The binder covered a largely helical surface on a bacterial plasmid stabilization system protein. This surface ran from a strand near the target's N terminus along a helix bearing both nonpolar and charged side chains, and reached onto a neighbouring helix.

Target sequence: MPAVVRPTSAACADLLAAHDWYEHQSPGLGKDFVRMADAAFAGITRQPLLFPPVHRGLRRVLLRRFPYAVYYRVDDDAIRVIAVLHTAMDLGRLGER

Starting binder sequence: SIAILYRTGLSSYRLFKRLKKFVDDPKEVARTLIKRNQRYIREAKREFREMGNPSEKDRKEFEETVAGLREIIELLREELKK

The starting design, a minibinder of 82 residues, met the target through its first two helices and the loop between them. Each candidate was compared with the parent sequence, the best design up to that point. All structures and effects described here came from computational prediction and assessment of the interface, not from measurement. Throughout, mutated residues belong to the binder and their contact partners to the target.

## Candidate 1: position 63

Glu63 to Arg reversed a charge in the third helix, at a position with no stable target contact. The mutation produced no net change in predicted binding and was not kept. Arginine also made no contact, which probably explained the indifference.

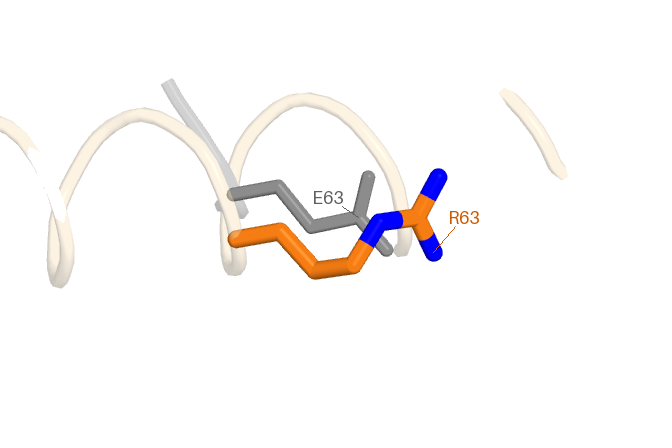
Glu63 to Arg, with no target residue near enough to draw; close-ups show the old side chain in gray, the new in orange and target residues in blue. The close-ups each come from a single predicted structure, whose polar contacts are dashed; the text follows the consensus of the predictions, so the two can differ.

## Candidate 2: positions 11, 18 and 29

Ser11 to Tyr, Arg18 to His and Val29 to His were combined. The serine had hydrogen-bonded to target His19, the arginine had formed a salt bridge with Asp38, and the valine had rested against Ser9 and Cys12. In silico, affinity declined sharply relative to the parent sequence. No reliable pose emerged, and the loss could not be assigned to any one mutation.

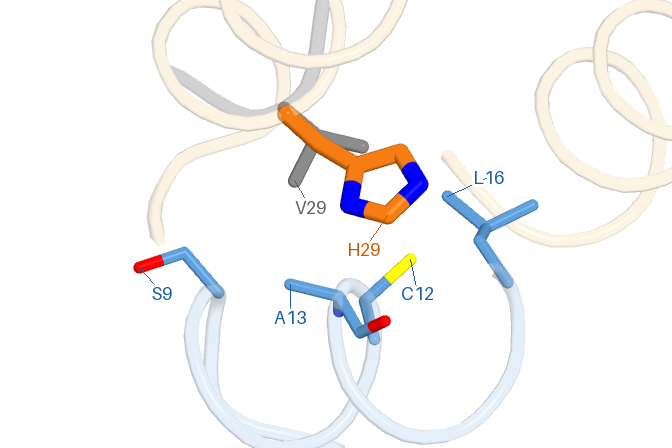
Val29 to His, laid onto the earlier pose, with target Ser9, Cys12, Ala13 and Leu16.

## Candidate 3: positions 16, 25 and 40

Phe16 to Leu and Asp25 to Leu replaced residues that grazed target Leu16 and Ser9, respectively, while Tyr40 to Lys replaced one that hydrogen-bonded to Asp20 and lay against His24. This binder was predicted to hold the target less well than the parent sequence. The new leucines met target Leu16 and Cys12, and the lysine paired with Asp20. However, binder Ile4, Thr8 and Asp24 each lost packing, suggesting that the local gains came with a less favorable overall fit.

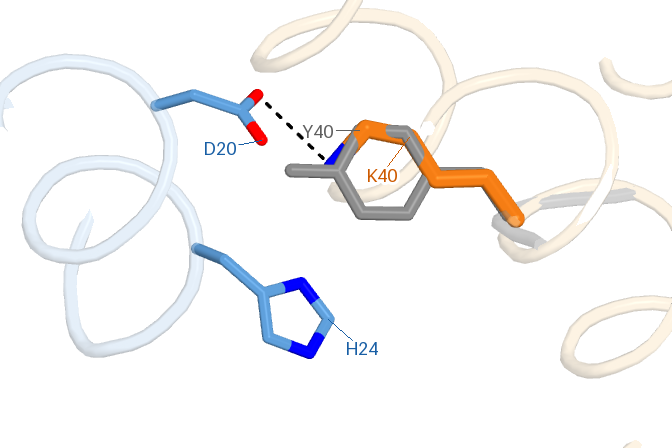
Tyr40 to Lys, the old binder laid onto the new pose, with target Asp20 and His24.

## Candidate 4: position 7

Arg7 to Gln altered a first-helix residue that leaned on target Pro27. Predicted affinity stayed level, and the parent sequence was retained. Glutamine had no lasting partner, so the Pro27 contact appeared dispensable.

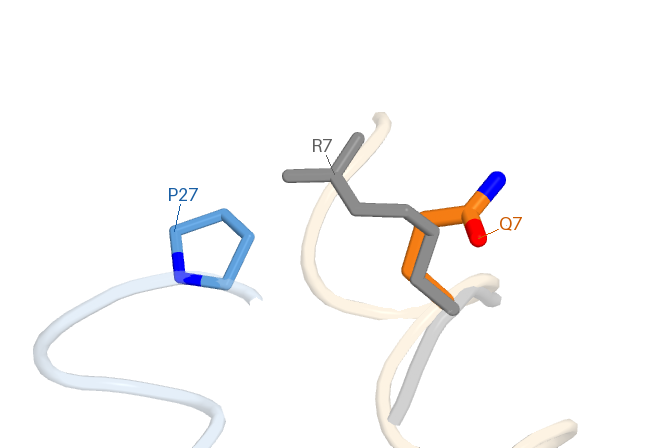
Arg7 to Gln beside target Pro27.

## Candidate 5: position 12

Ser12 to Thr added a methyl group to a first-helix residue hydrogen-bonded to target His19 and Asp20. In terms of modelled binding, this was a step backward from the parent sequence. Threonine packed against target Leu16 but made neither hydrogen bond, and binder Leu5 and Thr8 lost contact with His24 and Glu23, respectively. The branch may have kept the hydroxyl from its partners.

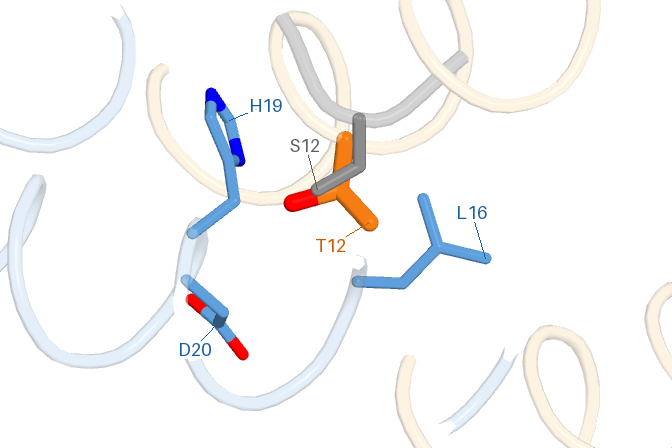
Ser12 to Thr with target Leu16, His19 and Asp20.

## Candidate 6: position 16

Phe16 to Leu was tested alone, removing a ring that only brushed target Leu16. Set against the parent sequence, the computed affinity came out far behind. The complex could not be modelled with confidence. So slight a contact did not explain the loss, nor why the same mutation had fared less badly within candidate 3.

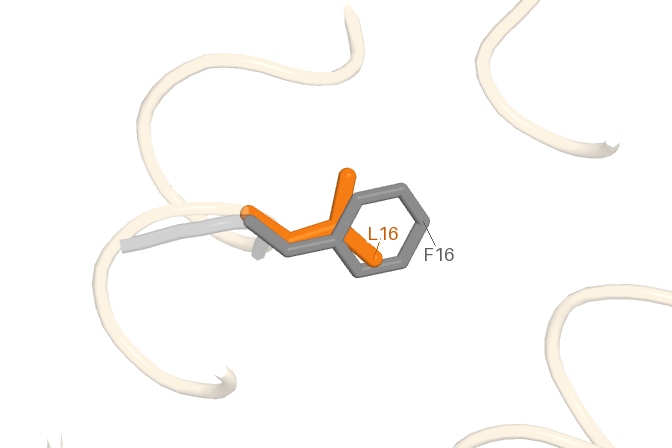
Phe16 to Leu, with no target residue close enough to draw.

## Candidate 7: position 17

Lys17 to Met removed a charge from a first-helix position without a steady target partner. It produced a gain in predicted binding, and this candidate became the parent sequence. Methionine had no steady partner either, so direct contacts did not account for the gain.

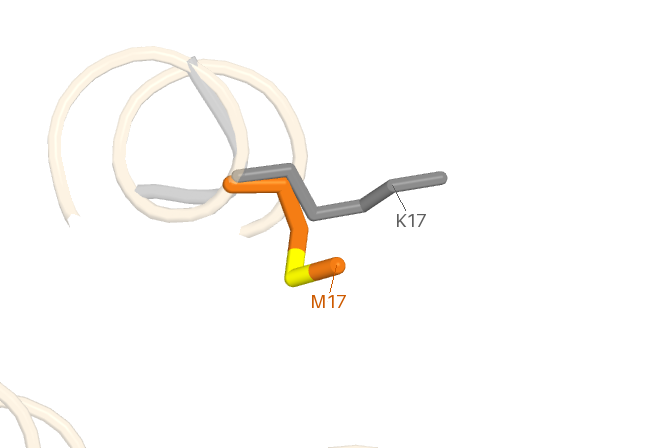
Lys17 to Met, with no target residue within drawing range.

## Candidate 8: positions 8, 15 and 36

Thr8 to Gln, Leu15 to Trp and Arg36 to Ile were introduced together. The threonine had lain against target Asp20, Glu23 and His24, and the leucine against Leu16, His19 and Val34. The arginine had formed a salt bridge with Asp20, touched Ala17 and hydrogen-bonded to the Leu16 backbone. Modelled affinity fell far below that of the parent sequence, and no dependable pose was found. Crowding by tryptophan and removal of the salt bridge were both plausible causes, but neither was isolated.

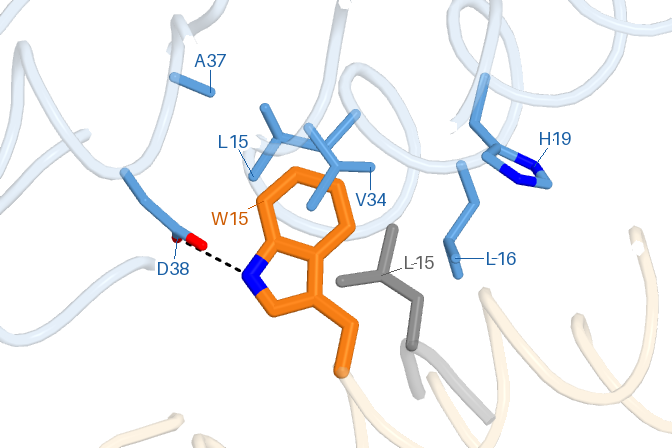
Leu15 to Trp with target Leu15, Leu16, His19, Val34, Ala37 and Asp38.

## Candidate 9: position 15

Leu15 to Ala shortened the side chain seated on target Leu16, His19 and Val34. The resulting binder was expected to bind more weakly than the parent sequence. Alanine scarcely reached target Leu16; elsewhere, binder Asp24 gained a backbone hydrogen bond with Pro7, while binder Glu28 lost its bond to Ser9. A methyl group was probably too small to cover this largely nonpolar patch.

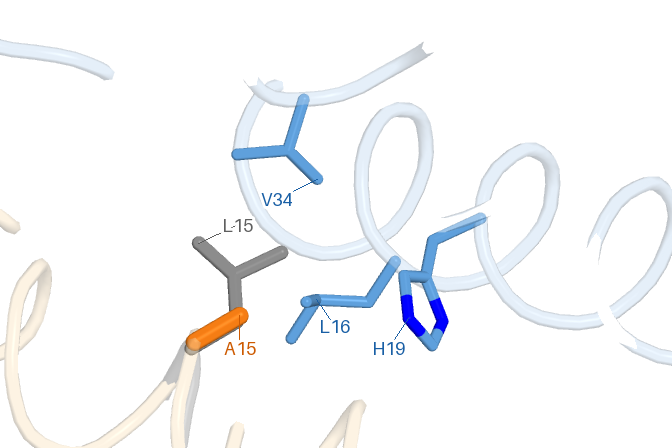
Leu15 to Ala with target Leu16, His19 and Val34.

## Candidate 10: positions 18, 58 and 81

Arg18 to Lys changed the salt-bridge partner of target Asp38, while Asp58 to Glu and Lys81 to Ser changed third-helix residues without regular target contacts. Predicted affinity sank far below that of the parent sequence. None of the new residues engaged the target, although binder Ser12 recovered a hydrogen bond to Asp20. The missing salt bridge was the likeliest cause, since lysine keeps the charge but lacks arginine's reach and forked hydrogen-bonding group; the other mutations could not be excluded.

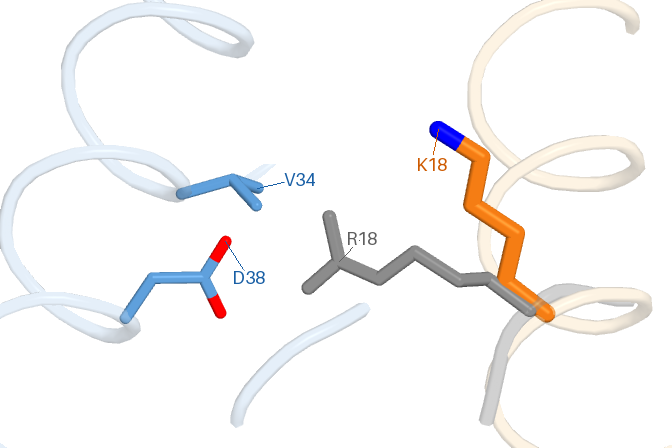
Arg18 to Lys with target Val34 and Asp38.

## Candidate 11: position 18

Arg18 to Glu, made alone, reversed the charge paired with target Asp38. For predicted binding, it was a large step backward from the parent sequence. Glutamate found no stable partner, and binder Leu5 and Tyr40 both lost their packing on His24. Together with the lysine variant, this suggested that the salt bridge anchored the first helix, with charge repulsion a possible added penalty here.

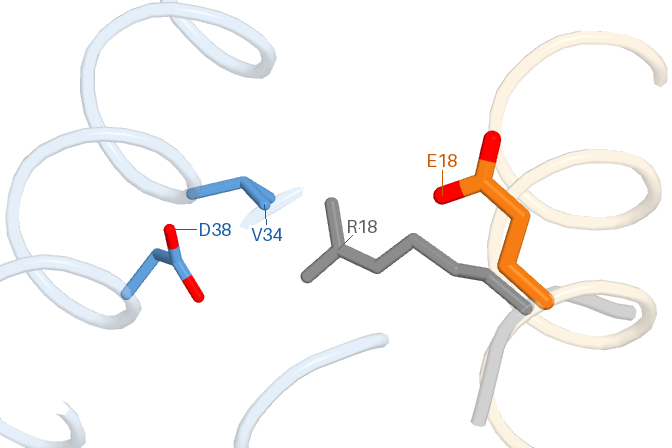
Arg18 to Glu with target Val34 and Asp38.

## Candidate 12: position 29

Val29 to Leu enlarged a second-helix residue resting on target Ser9 and Cys12. Its computed affinity came out behind that of the parent sequence. Leucine left Ser9 and touched Cys12, Ala13 and Leu16, while binder Leu19 gained packing on target Leu15 and Leu16. The broader contact did not help, perhaps because the compact valine fitted this spot more closely.

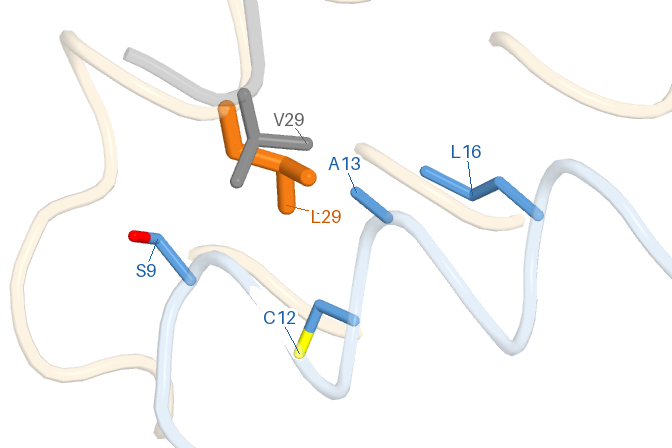
Val29 to Leu with target Ser9, Cys12, Ala13 and Leu16.

## Candidate 13: positions 9, 22 and 55

Gly9 to Ala and Ser55 to Thr affected residues with no persistent target contact, and Phe22 to Leu replaced a ring lying on target Val4. Together they produced a gain in predicted binding, and all were carried into the new parent sequence. Leu22 skimmed target Val5, Arg6 and Pro7, while the other new residues remained out of contact. Binder Ser12 now hydrogen-bonded to both His19 and Asp20, and binder Val23 exchanged Cys12 for Thr8. Alanine may have steadied the first helix, but no mutation could be credited individually.

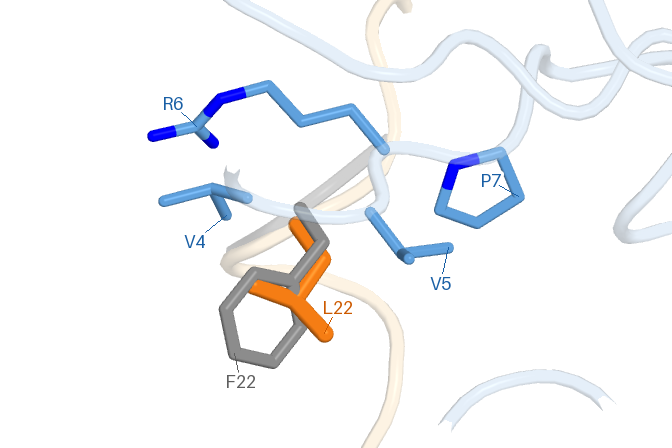
Phe22 to Leu with target Val4, Val5, Arg6 and Pro7.

## Candidate 14: positions 5, 22 and 40

Leu5 to Val, Leu22 to Met and Tyr40 to Ile were combined. Leu5 and Tyr40 had both packed against target His24, the tyrosine also bonding to Asp20, while Leu22 had lightly touched Val5, Arg6 and Pro7. In silico, affinity was on par with the parent sequence, which was kept. The new valine and isoleucine lost hold of the target, and binder Ser12 and Arg36 each lost a hydrogen bond. Methionine settled on Pro7 and binder Val23 regained Cys12, so either these gains compensated or the lost contacts mattered little.

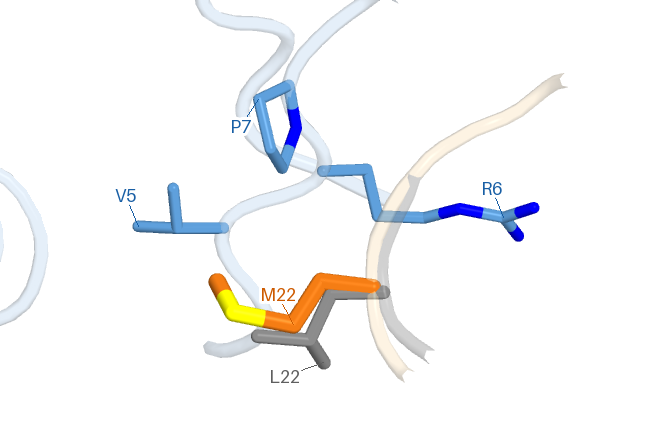
Leu22 to Met with target Val5, Arg6 and Pro7.

## Candidate 15: position 21

Lys21 to Pro changed a residue near the end of the first helix that grazed target Arg6. This binder was predicted to hold the target better than the parent sequence, and replaced it. Proline likewise only grazed Arg6. Binder Phe16 gained packing on target Leu16, and binder Val23 moved from Thr8 to Cys12, while binder Ser12 and Arg36 lost hydrogen bonds to His19 and the Leu16 backbone, respectively. Proline's constrained backbone may have favored a useful turn into the loop.

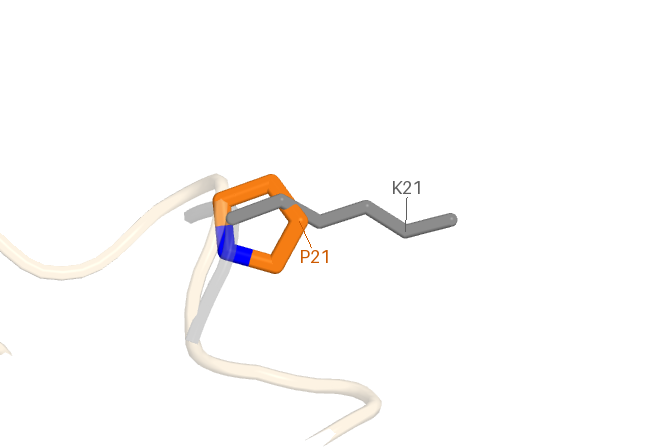
Lys21 to Pro, with no target residue near enough to show.

## Candidate 16: position 22

Leu22 to Phe restored the starting residue where leucine had skimmed target Val4 through Pro7. Modelled affinity stayed level with the parent sequence, and leucine was retained. The ring returned to Val4, while binder Tyr40 lost its hydrogen bond to Asp20. The tie hinted that the gain in candidate 13 owed little to leucine, although the background now included Pro21.

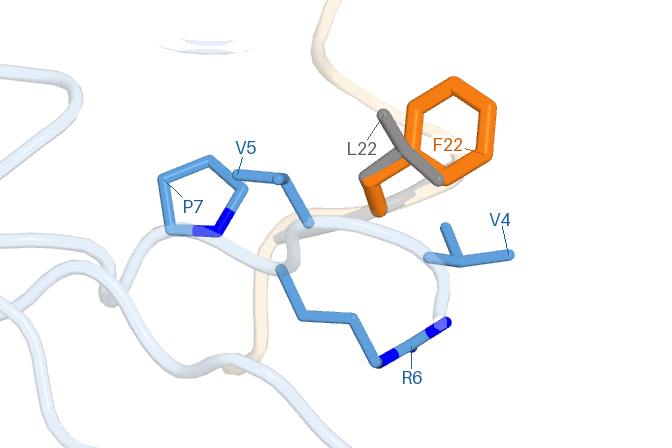
Leu22 to Phe with target Val4, Val5, Arg6 and Pro7.

## Candidate 17: positions 7, 24 and 36

Arg7 to Tyr, Asp24 to Trp and Arg36 to Lys were made together. Arg7 had brushed target Pro27, Asp24 had touched Thr8 and hydrogen-bonded to the Ser9 backbone, and Arg36 had paired with Asp20. In predicted binding, the combination was a step back from the parent sequence. Tyrosine made no lasting contact, whereas lysine preserved the salt bridge. Tryptophan spread over target Arg6, Thr8 and Arg80, with a backbone bond to Pro7, and binder Leu22 gained a backbone bond to Arg6. These additions may not have repaid the lost hydrogen bonds from position 24 to Ser9 and from binder Ser12 to Asp20.

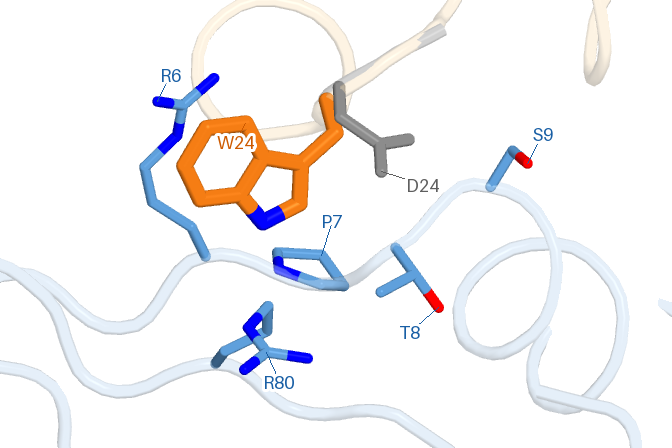
Asp24 to Trp with target Arg6, Pro7, Thr8, Ser9 and Arg80.

## Candidate 18: position 12

Ser12 to Val removed the hydroxyl bonded to target Asp20. The computed affinity came out far behind that of the parent sequence. Valine pressed against target Leu16, His19 and Asp20, and binder Leu15 gained contact with His19. As with threonine, a branched residue had replaced hydrogen bonding with packing, and a wholly nonpolar group beside the Asp20 carboxylate probably cost still more.

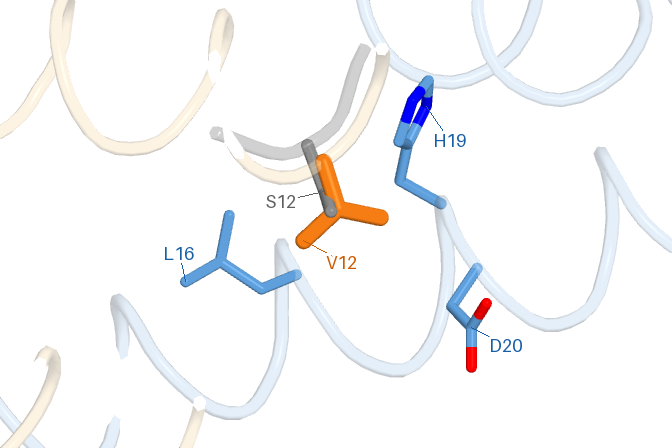
Ser12 to Val with target Leu16, His19 and Asp20.

## Candidate 19: position 33

Leu33 to Ile reshaped a second-helix side chain lying against target Leu16. It produced no net change in predicted binding and was not adopted. Isoleucine kept the same contact, suggesting that either isomer could cover this nonpolar spot.

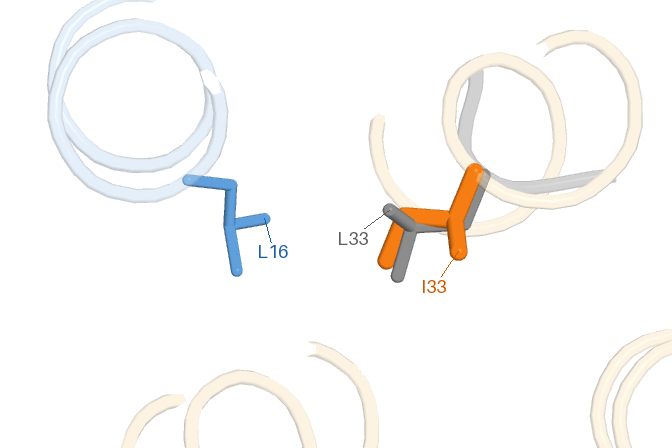
Leu33 to Ile beside target Leu16.

## The final design and the target's preferences

The best design was candidate 15, which carried Gly9 to Ala, Lys17 to Met, Lys21 to Pro, Phe22 to Leu and Ser55 to Thr. Its interface was modelled with confidence, and its predicted binding was far better than that of the starting design.

Final binder sequence: SIAILYRTALSSYRLFMRLKPLVDDPKEVARTLIKRNQRYIREAKREFREMGNPTEKDRKEFEETVAGLREIIELLREELKK

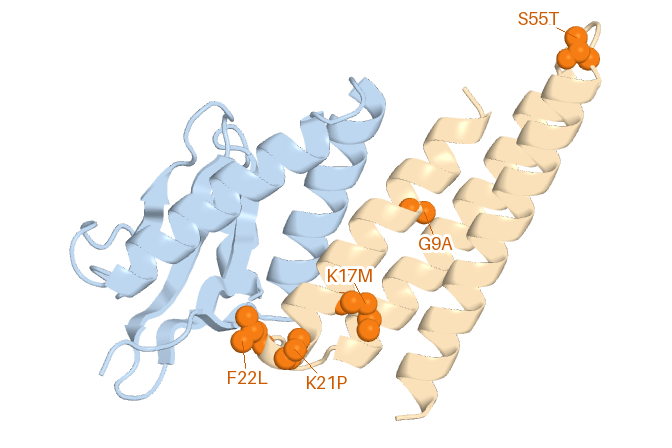
The final complex, with the target in pale blue, the binder in pale orange and side chains that differ from the start as orange spheres.

The predictions favored a nonpolar centre flanked by specific polar contacts. Binder Leu15, Phe16, Leu19, Val23, Val29 and Leu33 covered the surface around target Cys12, Leu16 and Val34. Within this group, leucine was preferred to alanine at position 15, phenylalanine to leucine at 16 and valine to leucine at 29, while 33 accepted isoleucine. The clearest polar preferences were arginine at binder position 18, opposite target Asp38, and a small, unbranched serine at 12, opposite Asp20. Binder Ser11, Asp24 and Arg36 supplied further bonds to target His19, Ser9 and Asp20, respectively, and binder Thr8 packed near His24, but none of these was mutated alone. Binder positions 7, 22 and 63 tolerated substitution, and 5 and 40 did so in one combination.

The accepted mutations all lay at the margin of the interface or away from it. The predictions therefore favored keeping the central contacts and refining the binder around them, while avoiding loss of the Asp38 salt bridge, branching at position 12, and extra packing gained at the expense of hydrogen bonds.